Client: This site mixes oily phenylalanine, leucine and methionine with polar and charged side chains on a largely helical surface. How does a nanobody cover the first kind without stranding the second? The target is the surface composition regulator from Enterobacterales.

Target sequence: MGEAELMALKNFDFLARSFARMRAQGHKVDVAAITGNMTDAQRAWFCERFQRYCEQAQCAREQEKKLAAQQNSKVQGSSELEEESA

Starting nanobody: QVQLVESGGGLAQAGGSLRLSCAASGRTSGIKIMAWFRQPPGKEREFVAAGIWNIGATYYADSVKGRFTISRDNAKNTVYLQMNSLKPEDTAVYYCAATDTYLITDPGAYAYWGQGTQVTVSS

Consultant: Every structure and binding effect here is inferred by computation, not observed. Numbering runs sequentially along each chain, with no antibody scheme. Mutations are always in the nanobody, and the residues they contact are the target's.

Client: What about Asn54Ser + Thr105Phe? Asn54, in CDR2, grazes Met22, and Thr105, in CDR3, rests on Met7.

Consultant: Predicted binding is much stronger, making this the incumbent. Phe105 spans Met7, Lys10 and Asn11, while Ser54 only brushes Phe19. The broad ring probably explains the gain, though it is not tested alone. Elsewhere, Ile55 reaches Ser18 and Tyr102 gains a backbone hydrogen bond with Asn11. The Asp62 salt bridge to Lys10 disappears, as does the packing of Leu103 on Phe12 and Ile104 on Leu15.

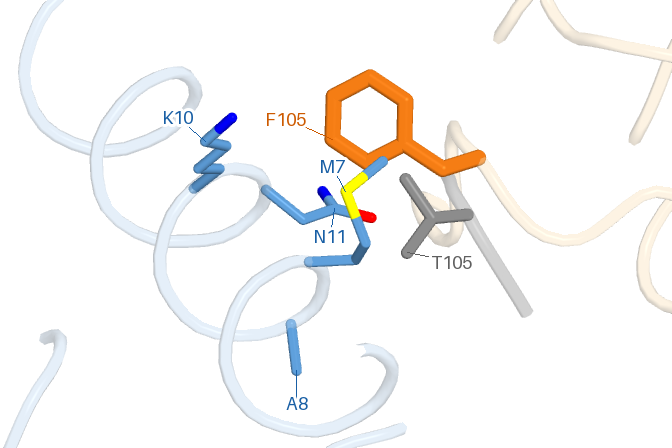
Thr105Phe beside Met7, Lys10 and Asn11, with the old side chain gray, the new one orange and target residues blue. Here and below, any dashes link polar atoms that lie close in one sampled model; a bond that most other predictions lack is treated as absent in the text.

Client: Thr101Asn + Ile104Ser? In CDR3, Thr101 touches Asn37, while Ile104 packs against Asn11 and Phe14 and has a backbone hydrogen bond with Asn11.

Consultant: The calculation strongly disfavors it and finds no reliable binding arrangement. Serine probably leaves Phe14 poorly covered, but Asn101 may also contribute.

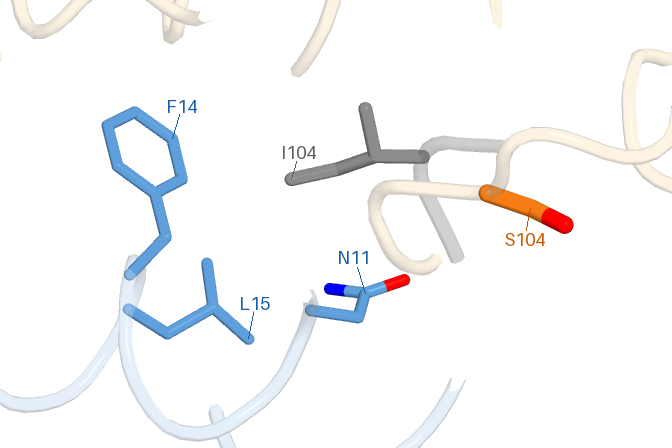
Ile104Ser overlaid on the earlier pose, near Asn11, Phe14 and Leu15.

Client: Ala57Asp + Gly108Ser? Ala57, in CDR2, touches Phe14, and Gly108, in CDR3, has no lasting contact.

Consultant: This candidate outperforms in silico and becomes the incumbent. Asp57 keeps the Phe14 contact, packs against and hydrogen-bonds to Ser18, and forms a salt bridge with Arg21. Matching those polar neighbors plausibly helps. Ser108 makes no steady contact, though an indirect effect remains possible.

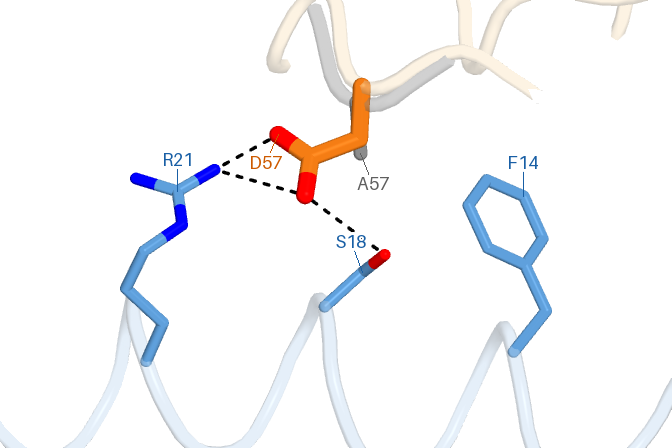
Ala57Asp with Phe14, Ser18 and Arg21.

Client: Thr101Asp + Leu103Pro? Both original residues lean on Asn37, in a target loop.

Consultant: It is far less likely to bind, by the model, and its placement is unresolved. Proline may distort CDR3, or aspartate may bring a charge with no partner.

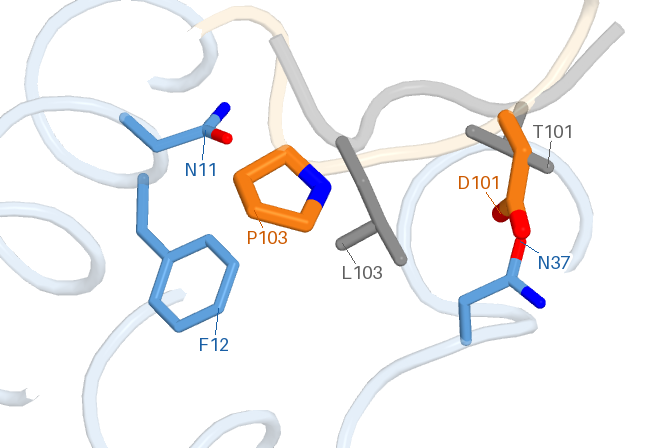
Leu103Pro + Thr101Asp overlaid on the earlier pose, near Asn11, Phe12 and Asn37.

Client: Ile52Glu + Tyr102Val? Ile52, in CDR2, contacts Phe14 and Phe19. Tyr102 covers Leu15, Phe19, Ala33 and Ile34, besides its backbone bond with Asn11.

Consultant: Predicted binding is much weaker, with no trustworthy pose. Both mutations plausibly hurt the hydrophobic center: one puts charge against aromatic rings, and the other shrinks a broad covering side chain.

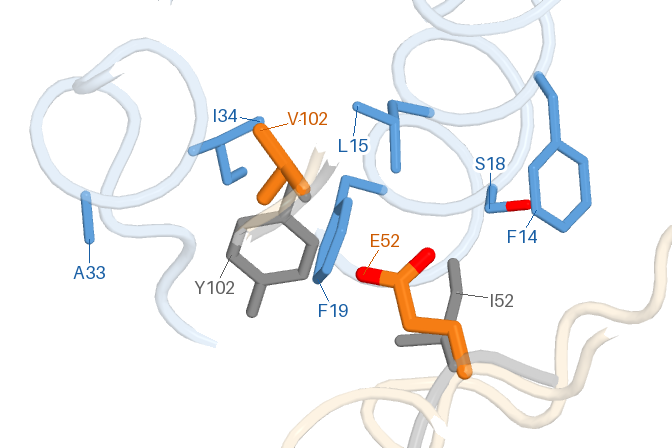
Tyr102Val + Ile52Glu overlaid on the earlier pose, near Phe14, Leu15, Phe19 and Ile34.

Client: Ile55Asn + Tyr59Pro? In CDR2, Ile55 lies against Ser18, Phe19 and Met22, and Tyr59 against Phe14.

Consultant: The pair underperforms in silico. Asn55 hydrogen-bonds to Ser18 and still touches Phe19 and Met22, Pro59 still meets Phe14, and Ile104 regains Leu15. The new bond may not repay placing an amide against oily residues, or proline may strain the backbone.

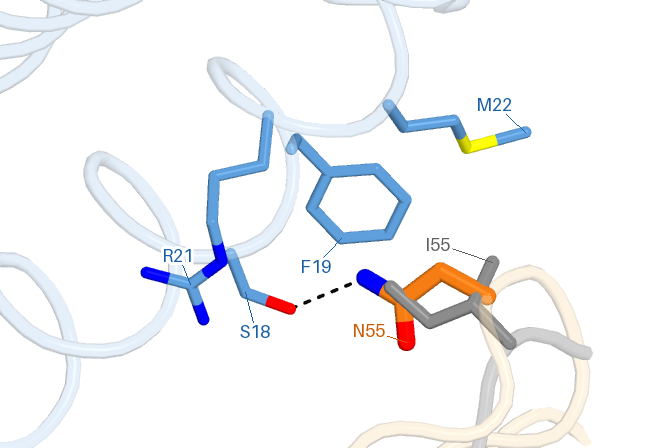
Ile55Asn among Ser18, Phe19, Arg21 and Met22.

Client: Tyr59Gln + Thr101Leu, at the residues touching Phe14 and Asn37 respectively?

Consultant: The calculation heavily disfavors this candidate and cannot place it with confidence. Glutamine offers Phe14 less nonpolar surface, and leucine may fit poorly where the smaller threonine sits.

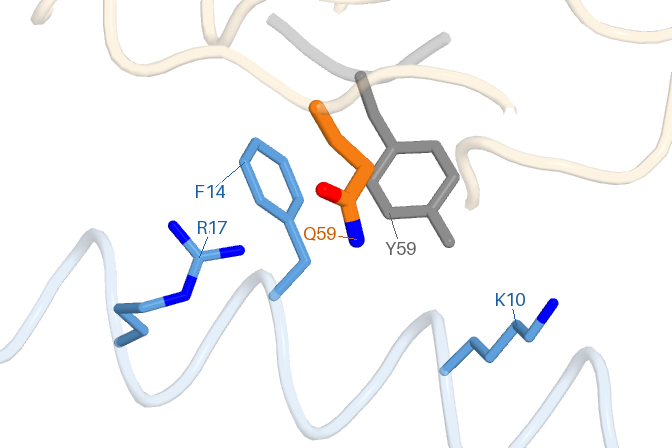
Tyr59Gln near Lys10, Phe14 and Arg17.

Client: Leu103Val + Phe105Leu? Leu103 meets Asn37, and Phe105 lies across Met7, Lys10 and Asn11.

Consultant: Binding is predicted to be weaker. Val103 retains Asn37 and Ile104 picks up Leu15, but Leu105 reaches only Met7. The lost coverage suggests that hydrophobicity alone cannot replace the ring's breadth.

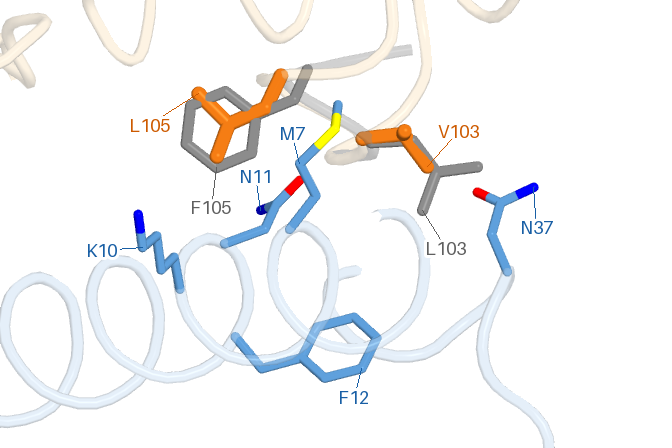
Phe105Leu + Leu103Val with Met7, Lys10, Asn11 and Asn37.

Client: Ile52Tyr + Asp57Glu? Ile52 sits against Phe14 and Phe19, and Asp57 engages Phe14, Ser18 and Arg21.

Consultant: It underperforms badly in silico, without a dependable pose. Both side chains grow, so crowding is a reasonable guess, even though the negative charge is preserved.

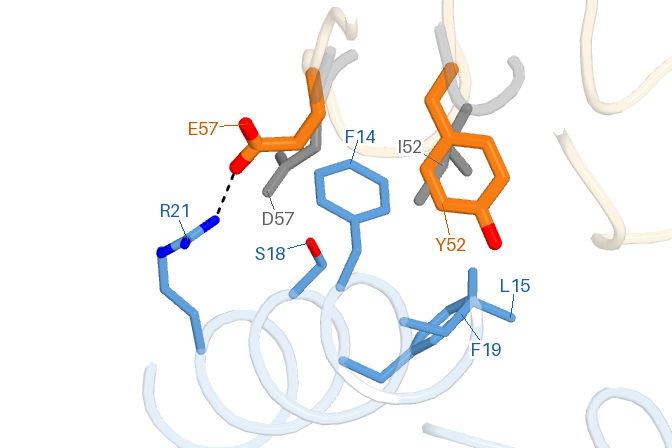
Ile52Tyr + Asp57Glu near Phe14, Ser18, Phe19 and Arg21.

Client: Thr99Gln + Phe105Thr? Thr99, in CDR3, has no persistent target contact, while Phe105 covers Met7, Lys10 and Asn11.

Consultant: By the model, binding is much less likely, and no clear arrangement emerges. Losing the ring probably costs packing. Yet the starting design holds a pose with Thr105, so Gln99 may also disturb the loop.

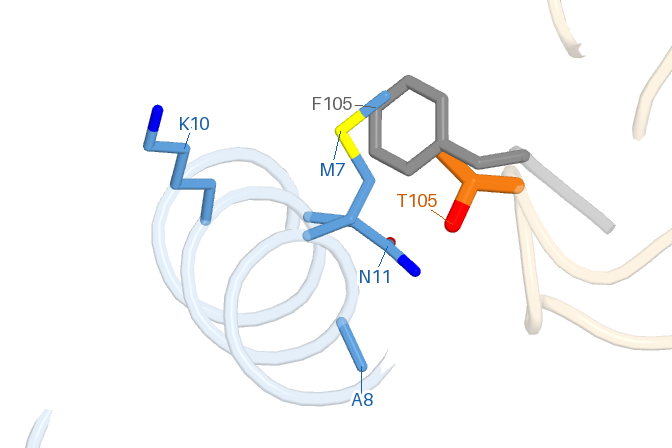
Phe105Thr beside Met7, Lys10 and Asn11.

Client: Tyr59Leu + Ile104Leu? Both original residues pack on Phe14, and Ile104 also engages Asn11.

Consultant: Predicted binding is essentially unchanged, so the incumbent stays. Both leucines preserve the contacts, including the backbone hydrogen bond from position 104. Nonpolar bulk appears sufficient here, and position 59 seems not to need a ring.

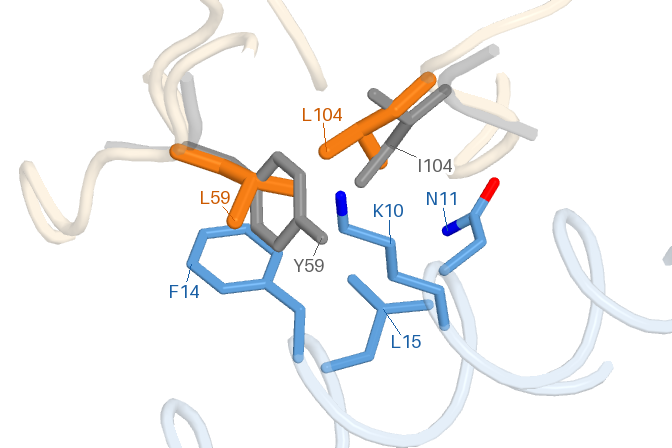
Ile104Leu + Tyr59Leu near Asn11, Phe14 and Leu15.

Client: Ile52Asn + Phe105Arg? That replaces the isoleucine against Phe14 and Phe19 and the ring over Met7, Lys10 and Asn11.

Consultant: This is strongly disfavored by the calculation, with no settled pose. Asparagine is a poor chemical match for aromatic rings, and arginine may be repelled by Lys10.

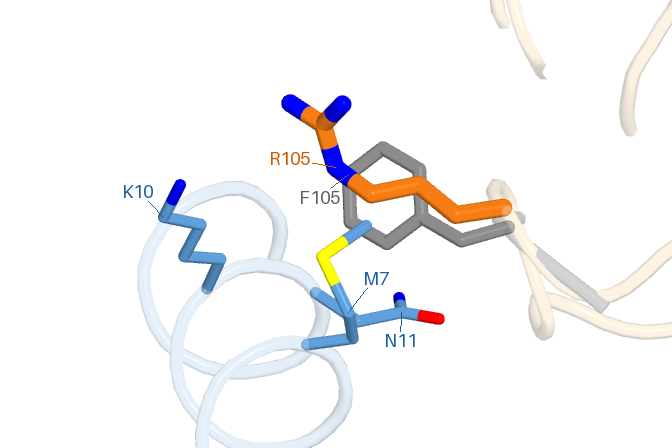
Phe105Arg overlaid on the earlier pose, near Met7, Lys10 and Asn11.

Client: Ile104Val + Phe105Ser? Together, the original residues cover Met7, Lys10, Asn11 and Phe14.

Consultant: The model finds it far less likely to bind and gives no credible placement. Shrinking both neighbors probably leaves that helix underpacked, though valine's share is unknown.

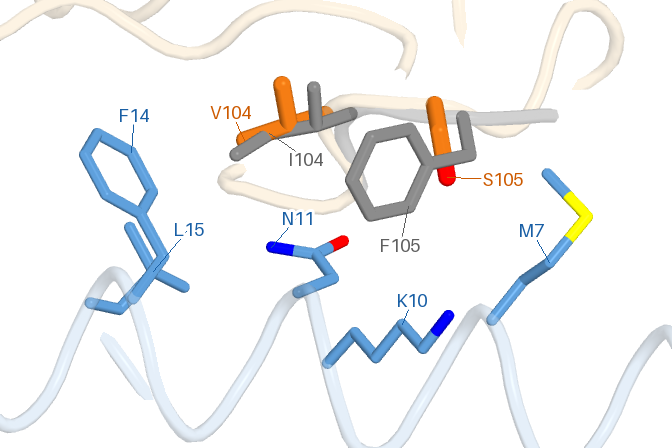
Ile104Val + Phe105Ser near Met7, Lys10, Asn11 and Phe14.

Client: Leu103Ser + Phe105Ser, changing the leucine on Asn37 and the same ring over Met7, Lys10 and Asn11?

Consultant: Computed binding is far weaker, and the pose is uncertain. Small polar side chains probably cannot replace that much nonpolar surface. Ser105 recurs from the previous candidate, making it a likely contributor.

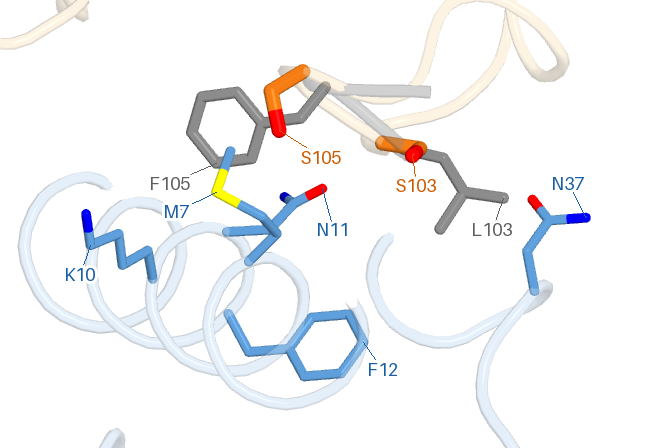
Phe105Ser + Leu103Ser overlaid on the earlier pose, near Met7, Asn11 and Asn37.

Client: Asp57Ser + Tyr59Leu? Both original residues touch Phe14, and Asp57 also bonds with Ser18 and Arg21.

Consultant: In silico it is about level with the incumbent, which is retained. Both replacements touch Phe14, and Ser57 keeps the Ser18 hydrogen bond without the salt bridge. A short hydrogen-bonding side chain may therefore matter more than the charge.

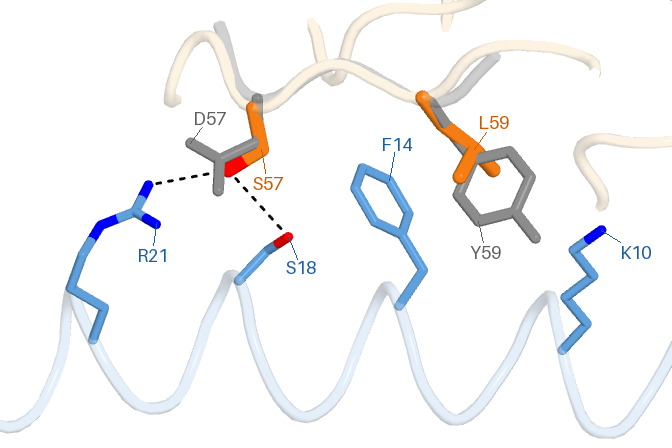
Asp57Ser + Tyr59Leu near Phe14, Ser18 and Arg21.

Client: Tyr59Asp + Thr101Leu? Tyr59 rests on Phe14, and Thr101 on Asn37.

Consultant: The candidate underperforms by a wide margin in silico. Asp59 still touches Phe14 and Ile104 gains Leu15, but Leu101 only skims Asn37. Charge beside the ring may be costly. However, Leu101 also accompanies the large drop with Gln59, so it could account for both.

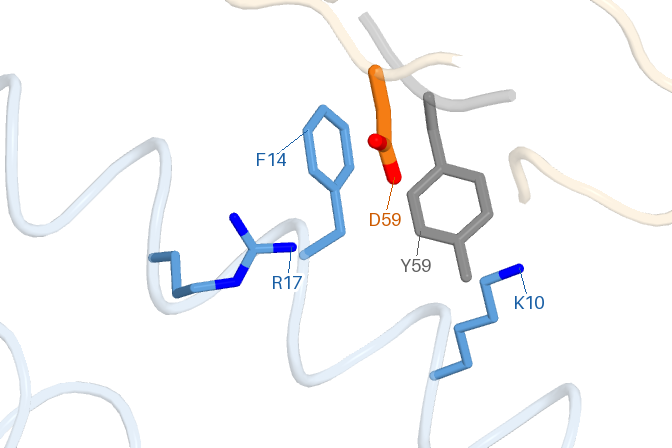
Tyr59Asp near Lys10, Phe14 and Arg17.

Client: Asp57Leu + Phe105Glu? Asp57 has its contacts with Phe14, Ser18 and Arg21, and Phe105 with Met7, Lys10 and Asn11.

Consultant: Predicted binding is far weaker, and no convincing complex forms. Leucine cannot offer Ser18 a side-chain hydrogen bond, and glutamate probably packs poorly on Met7, despite the nearby Lys10.

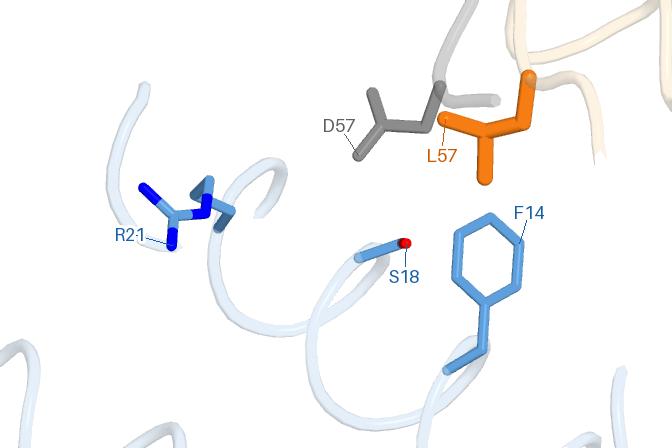
Asp57Leu near Phe14, Ser18 and Arg21.

Client: Which design comes out best overall?

Consultant: The one carrying Asn54Ser + Thr105Phe + Ala57Asp + Gly108Ser. The calculation favors it greatly over the start, although confidence in its interface is only moderate.

Final sequence: QVQLVESGGGLAQAGGSLRLSCAASGRTSGIKIMAWFRQPPGKEREFVAAGIWSIGDTYYADSVKGRFTISRDNAKNTVYLQMNSLKPEDTAVYYCAATDTYLIFDPSAYAYWGQGTQVTVSS

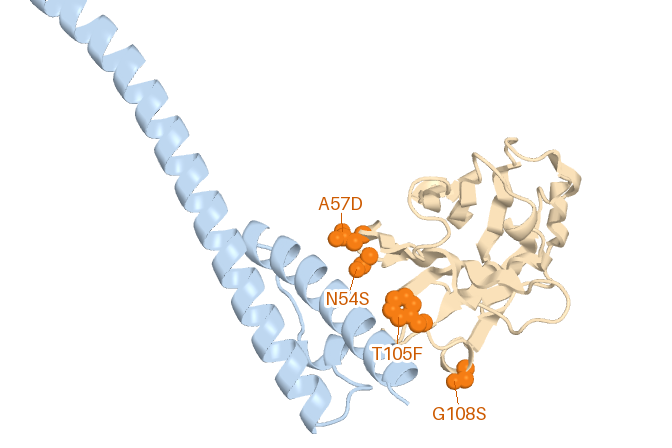
The whole final complex, with the target pale blue, the binder pale orange and side chains that differ from the start as orange spheres.

Client: So what does this target want from a binder?

Consultant: The predictions favor nonpolar cover at the center. The nanobody's Ile52, Ile55 and Tyr102 gather around the target's Phe19 and its hydrophobic neighbors. Phe14 is covered by tyrosine or leucine at binder position 59 and isoleucine or leucine at 104. Phe105 supplies a broad ring across the target's Met7, Lys10 and Asn11.

For the polar parts, they favor a short hydrogen-bonding residue at 57, aspartate or serine, facing the target's Ser18. They also favor keeping the CDR3 backbone bonds with Asn11, and Thr101 and Leu103 against Asn37.

Mutations come in pairs, so individual blame is tentative. Still, the predictions argue against polar or bulkier residues at 52, smaller or charged ones at 105, longer ones at 57, replacing Thr101, and proline at 59 or 103.